# Substitutions in a minibinder against an IS110 family transposase

The target is an IS110 family transposase from a Saprospiraceae bacterium.

Target sequence: MGAEQNLKEWKPLGNFFYDLRILTRQHEVLQKNITSEKNRLHAAETAARQVKIELTQIKQLITFLKKQLAIIEVEIHKMIETNPTYKDKFARVCKLHGIATLSAATIIAETGGFELFENYKQVVSYAGYDVVENQSGKTSRQN

Starting binder: NDDDDDDDEEADRRLIRRVRRLVRAARSGRMSPPTAFVRGLMLFADAIRQGQPHARRLAYQFANQ

A model of the two together, with the target as the first chain:
Amino acid sequence: MGAEQNLKEWKPLGNFFYDLRILTRQHEVLQKNITSEKNRLHAAETAARQVKIELTQIKQLITFLKKQLAIIEVEIHKMIETNPTYKDKFARVCKLHGIATLSAATIIAETGGFELFENYKQVVSYAGYDVVENQSGKTSRQN
Amino acid sequence: NDDDDDDDEEADRRLIRRVRRLVRAARSGRMSPPTAFVRGLMLFADAIRQGQPHARRLAYQFANQ
């Protein structure tokens, strides 16, 4: 048995996170489109006159978009649950904050790492005002 | 050098202001610290998605403070 580097061997991080980012961004696009079509449907239903074909087409589009959204949600869950490197890390983050897998996936895909969630206890001591206000990092807290 | 640097700094300032409101809510007990932290990270994720150039660095500064 050689040196213990076994579980730190993984595929290039870019492939998993790249794909996760694409899927979470696709999910956001679909959700926005559904919201937009629901708003159109409401406006058409409350208009002075209703035109049947318009209402039918909007409802059919919403149904189609919801099916696409469900497919993307399944793909995101499957991608995470079948990844032995990240499955347990995602589960831990979701339980820690009571957030859905999709929310955790979105944050991690955009920010690039799980380590960001490990410091949540320090949020009440955050002094970000000094870190950002016209500073190049000179007056920030030492870490 | 263009005016883009000033716009980026204002966007950074607005983003941090939103995050600081979450921190104040956590400090006052109106929001749990874990909830405030995750909402802060989501604000940074949204900014990164919208192409705000400093948002990833700011997210790491927030999380490492």

Every structure and outcome here is computed from a model of the binding interface, not measured.

## Step 1

Binder residue P34, in helix 2, rests against target Y120, while binder Q50 has no lasting contact. Is P34→Q/Q50→R predicted to enhance binding?

Yes, and this variant becomes the current lead, the design that each step builds on until a better one replaces it. Q34 still packs against target Y120 and adds a hydrogen bond to it, which a proline side chain cannot do. R50 finds no steady partner, so Q34 is the likelier contributor.

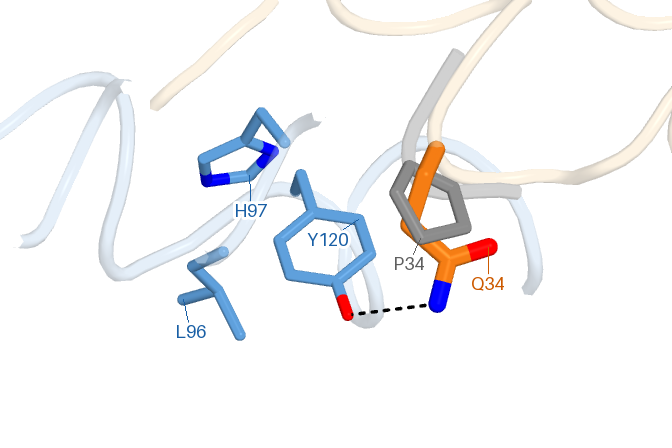
P34→Q, with the old side chain in gray, the new one in orange, and target L96, H97 and Y120 in blue. Here and below, any dashes link polar atoms that lie close in one sampled model; the discussion ignores those that don't recur across predictions.

## Step 2

Binder R56, in helix 3, hydrogen-bonds to the backbone of target E110 but lies near target R21, another positive charge. Binder D46 and H54 make no consistent contact. Does D46→L/H54→R/R56→L make the binder stickier?

Yes, it is predicted to be stickier, and all three substitutions carry forward. L56 settles against target T111, while L46 and R54 remain unengaged. The pose shifts: binder R49 gains a hydrogen bond to target T24 but nears the positive target R25, binder F37 leaves target L116, and binder Y60 loses its bond to the target T111 backbone. Trading charge repulsion for packing at position 56 may outweigh those losses.

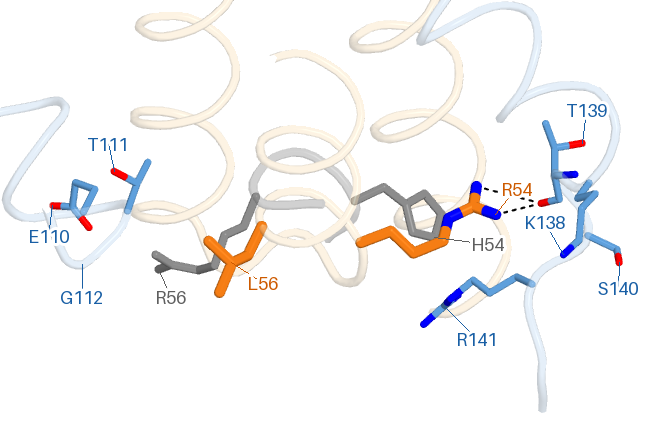
R56→L and H54→R, shown with target residues including E110, T111 and K138.

## Step 3

Binder L41, in helix 2, nestles among target I107, L116 and F117. In helix 3, F62 grazes target V123, and binder Q61 has no stable partner. How does binding shift, if at all, with L41→R/Q61→R/F62→Y?

Predicted binding shifts sharply downward, so the current lead stays. No reliable pose emerges. A likely cause is the charge of R41, which is costly to bury in a hydrophobic patch.

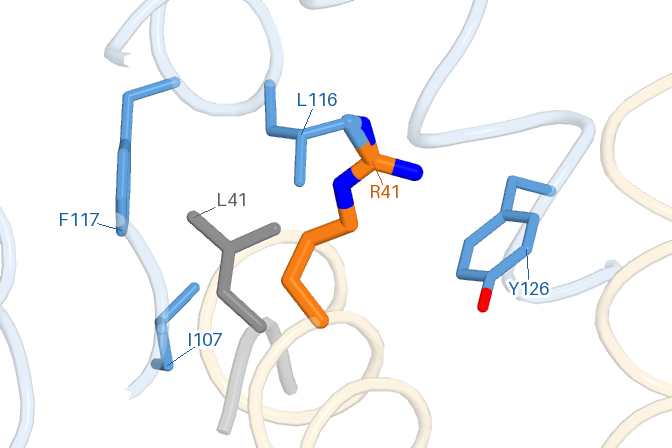
L41→R with target I107, L116, F117 and Y126.

## Step 4

Along binder helix 2, M42 touches target S103, T106 and I107, and A45 touches target I107 and E110. Binder R49 forms salt bridges with target E28 and E110. Is M42→S/A45→Q/R49→D good or bad for binding?

Very bad, by prediction, and the variant is dropped. The binder cannot be placed with confidence, but each substitution is suspect: serine gives up packing, glutamine may crowd a close fit, and aspartate would face acidic residues.

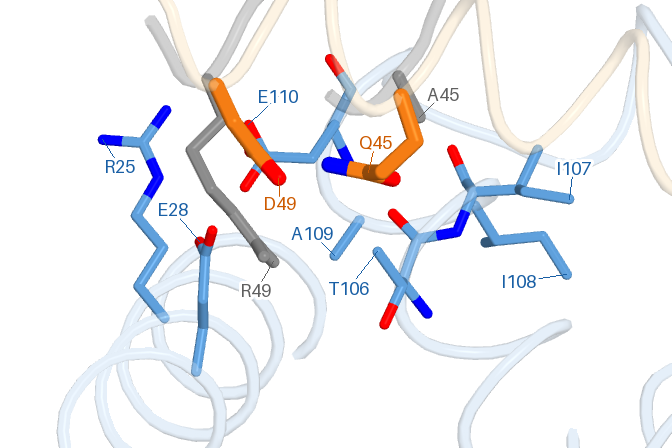
R49→D and A45→Q laid onto the earlier pose, with target residues including E28, I107 and E110.

## Step 5

In helix 2, binder P33 leans on target V124, and binder V38 on target H97 and I99. Does P33→I/V38→R help or hurt?

It hurts predicted binding badly, and the current lead holds. There is no dependable pose to inspect. Arginine may be too long and polar for the valine's site, and losing proline may also reshape this end of the helix.

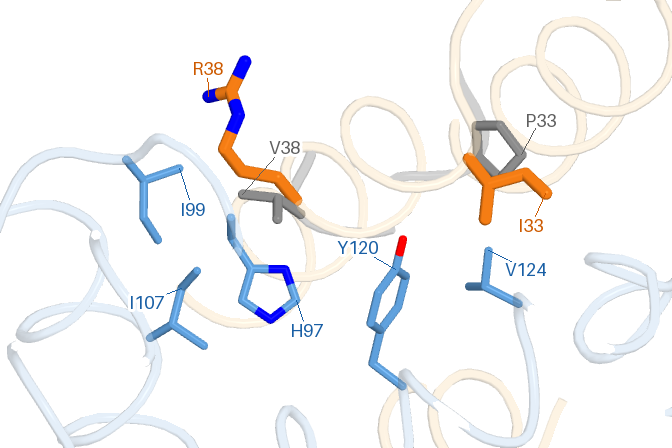
V38→R and P33→I laid onto the earlier pose, with target H97, I99, I107, Y120 and V124.

## Step 6

Binder R27, in helix 1, forms a salt bridge with target D130. Binder L41 occupies the patch around target I107, and P53, in a binder loop, has no regular contact. Is R27→N/L41→F/P53→A at least as good as the current lead?

No, its predicted binding falls far short, and its placement is uncertain. Phenylalanine is hydrophobic, but its rigid ring may not fit where leucine does. Removing the charge that pairs with target D130 could add to the cost.

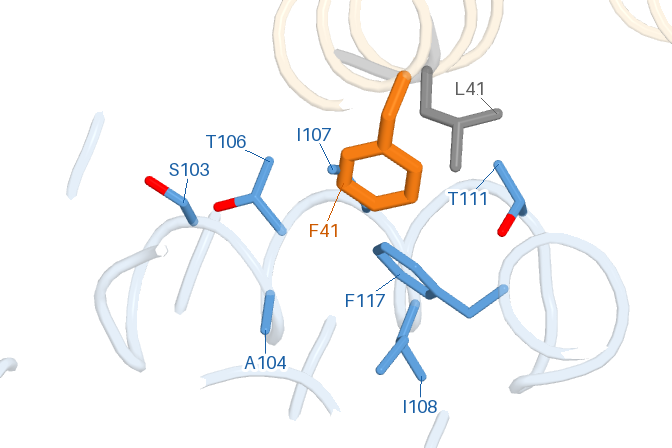
L41→F laid onto the earlier pose, with target residues including I107, T111 and F117.

## Step 7

In the current lead, Q34 hydrogen-bonds to the backbone of target L96 and lies against target H97 and Y120. Binder V23, in helix 1, has no lasting contact. Does V23→S/Q34→L enhance binding?

No, it greatly reduces predicted binding and is set aside. The model finds no convincing pose. Leucine lacks glutamine's hydrogen-bonding amide, and serine might loosen the binder's own fold.

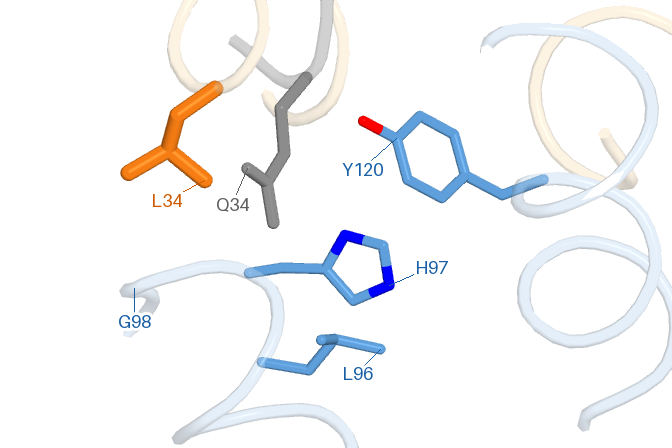
Q34→L laid onto the earlier pose, with target L96, H97, G98 and Y120.

## Step 8

Binder A45 sits against target I107 and E110, while binder D8, in helix 1, has no steady partner. Does D8→K/A45→T make the binder stickier?

No, it is predicted to be much less sticky, so the current lead remains. Without a trustworthy pose the cause is uncertain, but threonine is bulkier than alanine and less suited to a helix.

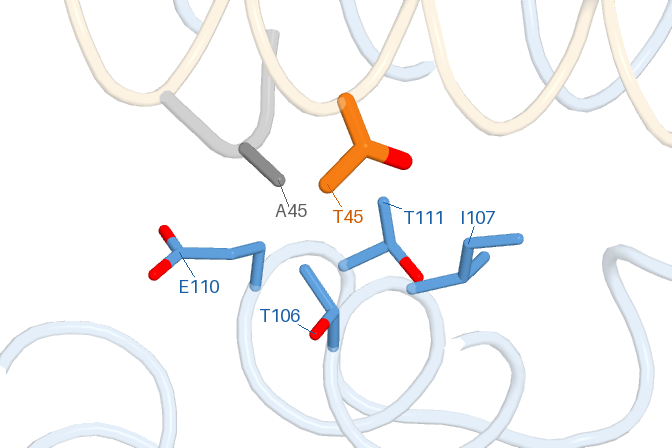
A45→T with target T106, I107, E110 and T111.

## Step 9

Binder L41 contacts target I107, L116 and F117, and binder L56 contacts target T111. Binder E9, in helix 1, is unengaged. Which way, if any, does E9→R/L41→I/L56→K shift binding?

Far downward in the model, and nothing carries forward. I41 keeps only target I107, K56 merely brushes target T111, and in the altered pose binder R27 loses its salt bridge to target D130. Isoleucine branches closer to the backbone than leucine, so shape may matter here as well as hydrophobicity.

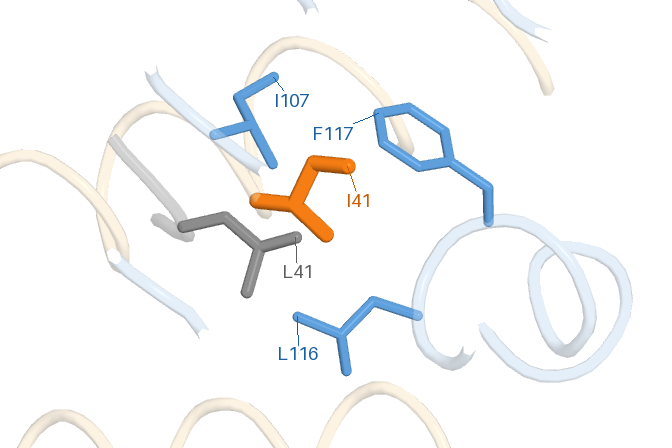
L41→I with target I107, L116 and F117.

## Step 10

Binder Y60, in helix 3, rests on target L116. Binder R20 in helix 1 and G40 in helix 2 make no consistent contact. Is R20→N/G40→A/Y60→R good or bad for binding?

Good, the prediction says, and this becomes the current lead. The pose moves, with N20 hydrogen-bonding to target D130 and the backbone of target V131, and R60 forming a salt bridge with target E115. A40 has no target partner but may steady its helix. Any of the three could contribute.

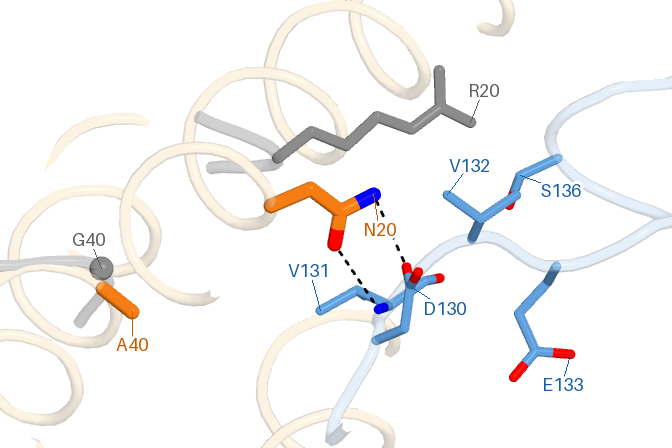
R20→N and G40→A, with target D130, V131, V132, E133 and S136.

## Step 11

Binder R27 now lies against target G128 and hydrogen-bonds to its backbone. Binder M42 spans target S103, T106 and I107, and binder R57, in helix 3, skims target Q135. Does R27→H/M42→F/R57→M help or hurt?

It hurts computed binding severely and is not kept. H27 only grazes target A127 and G128, F42 loses target S103, and M57 has no stable contact. Binder Q34 gains a backbone hydrogen bond with target Y120, but this apparently cannot make up for the lost reach of arginine or flexibility of methionine.

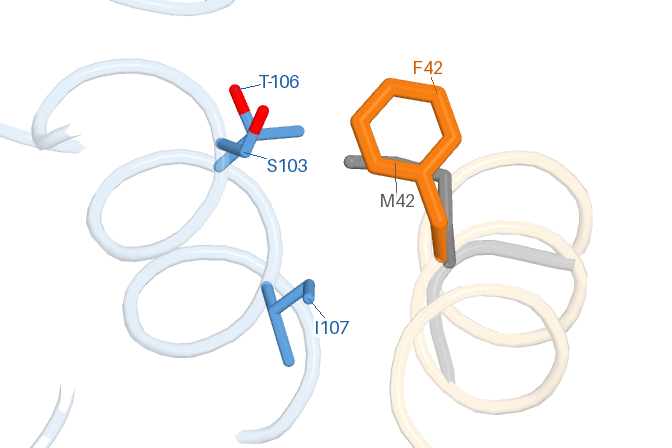
M42→F with target S103, T106 and I107.

## Step 12

Binder N20 hydrogen-bonds to the target loop at D130 and V131, and binder A45 abuts target I107 and E110. Does N20→R/A45→T at least match the current lead?

No, it falls far short in predicted binding. R20 loses those bonds and just brushes target Y129, while T45 adds contact with target T106. The binder repositions, bringing its V23 and R27 onto target A127 and taking its I16 off target V132. A45→T has now fared poorly with different companions, suggesting limited room, though the lost loop bonds may matter too.

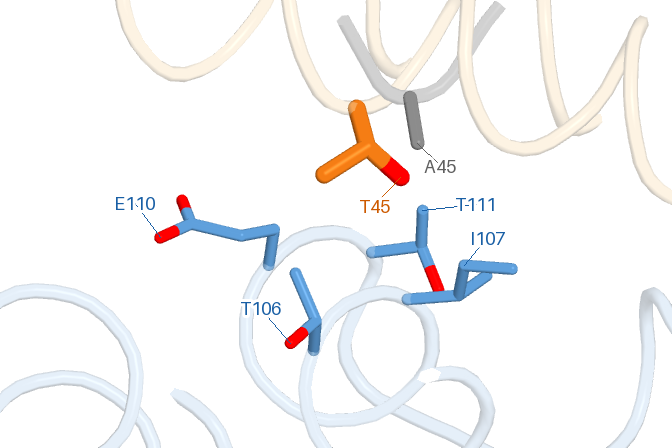
A45→T with target T106, I107, E110 and T111.

## Step 13

In binder helix 3, L58 has no regular contact and Q61 lightly touches target Q135. Does L58→H/Q61→K enhance binding?

No, it reduces predicted binding, and the current lead stands. H58 makes a backbone hydrogen bond with target Y129, and K61 skims target Y126. These contacts do not explain the decline.

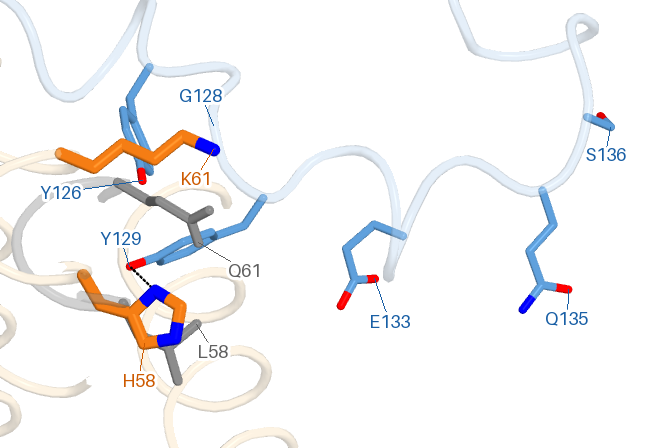
Q61→K and L58→H, with target residues including Y126, Y129 and Q135.

## Step 14

Binder Q34 touches target H97 and hydrogen-bonds to target Y120. Binder R49 pairs with target E28 and E110, and binder R60 with target E115. Does Q34→E/R49→Q/R60→K make the binder stickier?

No, it is expected to be far less sticky and is discarded. No clear pose results. Neutral glutamine cannot form the salt bridges of R49, a plausible cause, though the other substitutions may share the blame.

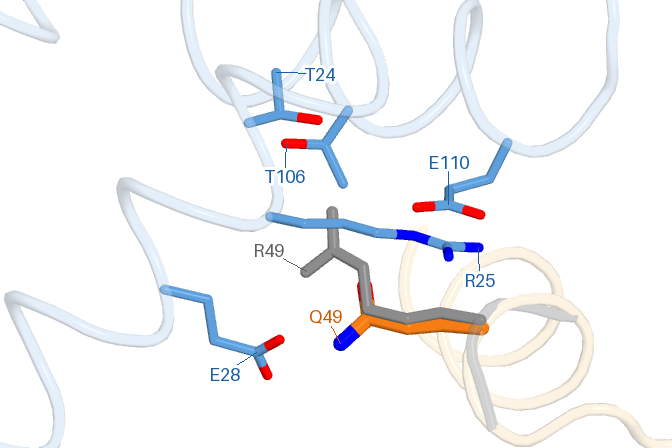
R49→Q laid onto the earlier pose, with target T24, R25, E28, T106 and E110.

## Step 15

Binder F62 now rests on target V131, while binder R13, in helix 1, grazes target S136 and K138. How does binding respond to R13→M/F62→I?

It shifts downward in the prediction, so the current lead is unchanged. The pose adjusts: I62 meets target V123, M13 has no steady partner, and binder Q65 gains a hydrogen bond to target Y126. Losing the broad aromatic ring may matter, but the contacts give no clear reason.

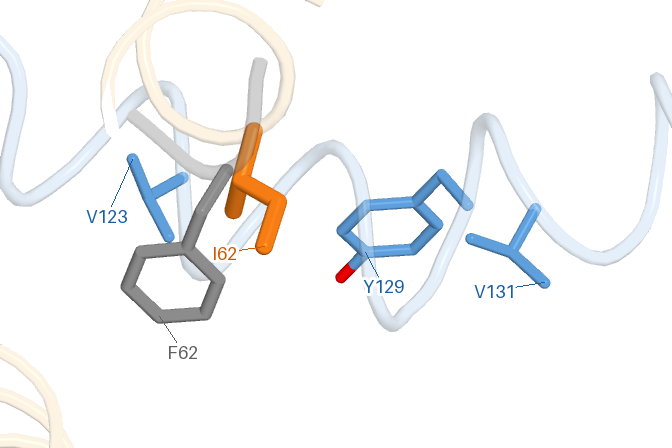
F62→I with target V123, Y129 and V131.

## Step 16

Binder R27 bonds to the target G128 backbone, and binder P33 touches target V124. Binder R49 has its salt bridges and a hydrogen bond to target T24. Is R27→S/P33→I/R49→K good or bad for binding?

Very bad in the model, which gives no reliable pose, and the variant is dropped. Lysine keeps the charge but may not span the partners that arginine's forked tip reaches. However, P33→I and substitutions at position 27 also featured in earlier losses, so the cause stays open.

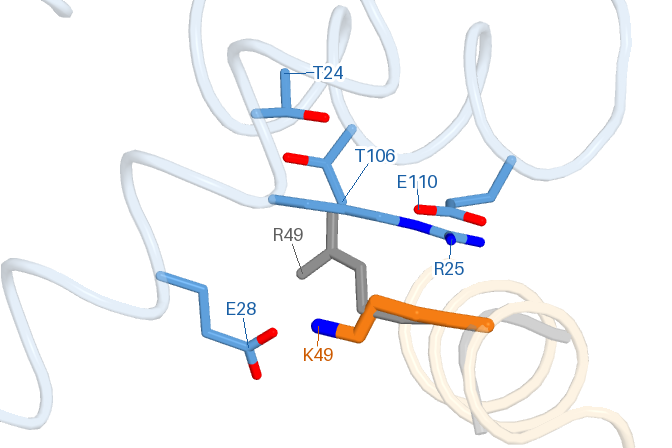
R49→K laid onto the earlier pose, with target T24, R25, E28, T106 and E110.

## Step 17

Binder N20 bonds to target D130 and V131. In binder helix 3, L56 contacts target T111 and A63 contacts target L116. Does N20→H/L56→Y/A63→Y help or hurt?

It hurts predicted binding greatly, leaving the current lead in place. The binder's position cannot be resolved. All three replacements are larger and may crowd the interface, especially tyrosine in place of alanine.

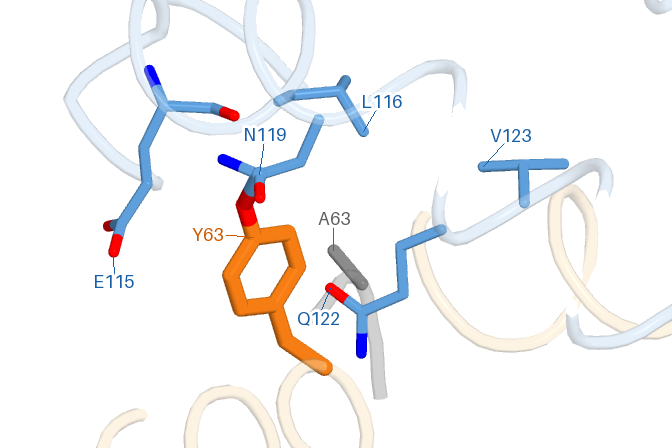
A63→Y with target E115, L116, N119, Q122 and V123.

## Step 18

Binder L41 sits among target I107, L116 and F117, and binder N64, in helix 3, hydrogen-bonds to target N119. Does L41→S/N64→W clear the bar set by the current lead?

No, its predicted binding falls short. In a shifted pose, S41 reaches only target I107, and W64 loses the hydrogen bond, merely brushing target E115, N119 and Q122. Serine probably leaves the hydrophobic patch underfilled, though either loss could account for the decline.

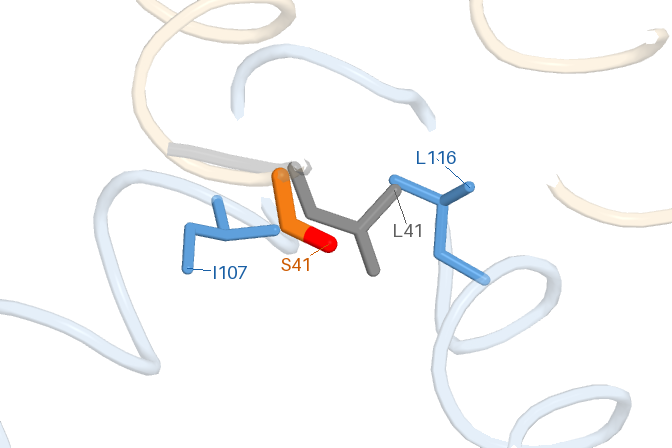
L41→S, with the old binder laid onto the new pose beside target I107 and L116.

## Step 19

Binder I16, in helix 1, lies against target V131 and V132, and binder R60 forms a salt bridge with target E115. Does I16→L/R60→Y enhance binding?

Yes, it enhances predicted binding, and both substitutions are kept. L16 has no lasting contact, while Y60 hydrogen-bonds to target E115 and packs against both it and target L116. Tyrosine may suit this site by combining a polar tip with a broad ring. Its return hints that the gain in step 10 owed more to N20 or A40 than to R60.

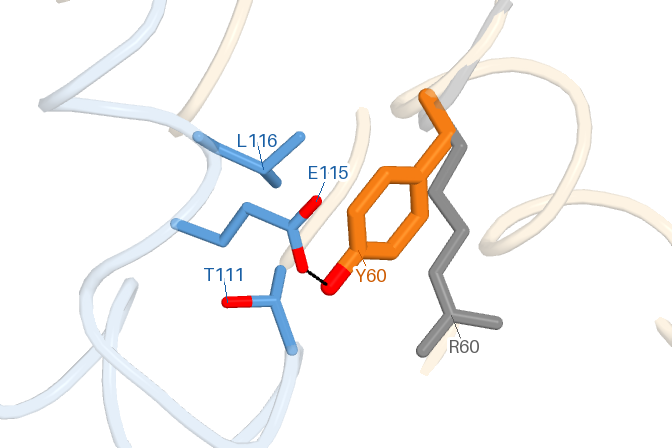
R60→Y with target T111, E115 and L116.

## What this target wants from a binder

The best design is the one from step 19, predicted to bind far better than the start and with a confidently modelled interface. It carries I16→L/R20→N/P34→Q/G40→A/D46→L/Q50→R/H54→R/R56→L.

Final sequence: NDDDDDDDEEADRRLLRRVNRLVRAARSGRMSPQTAFVRALMLFALAIRRGQPRALRLAYQFANQ

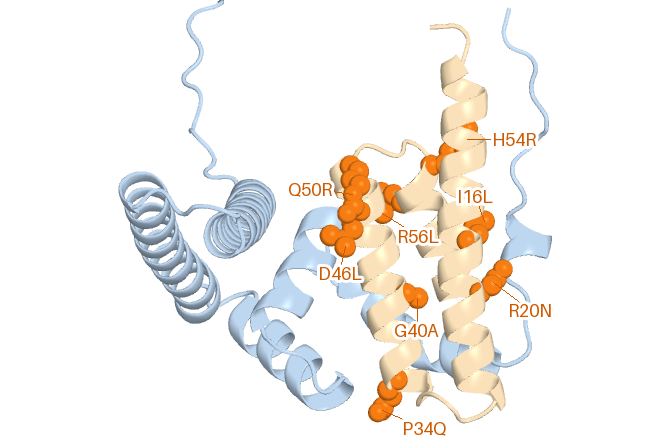
The final complex, with the target in pale blue, the binder in pale orange and side chains that differ from the start as orange spheres.

No substitution is tested alone, so each preference is an inference. The predictions favor a central contact through binder helix 2, with leucine at 41 against target I107, L116 and F117, flexible methionine at 42 along target S103, T106 and I107, and small alanine at 45. Binder F37 and V38 extend this nonpolar surface toward target H97, and binder P33 covers target V124.

Around that core they favor well-matched polar groups: arginine at binder 49 for target E28, E110 and T24, glutamine at 34 beside target Y120, and asparagines at 20 and 64 for target D130 and N119. In binder helix 3 they favor leucine at 56 on target T111, tyrosine at 60 over target E115 and L116, phenylalanine at 62 by target V123 and Y126, and alanine at 63 against target L116.

The predictions disfavor variants that change the size, shape or charge of binder L41, enlarge A45 or A63, put a charge at 38, or replace R49, even with lysine.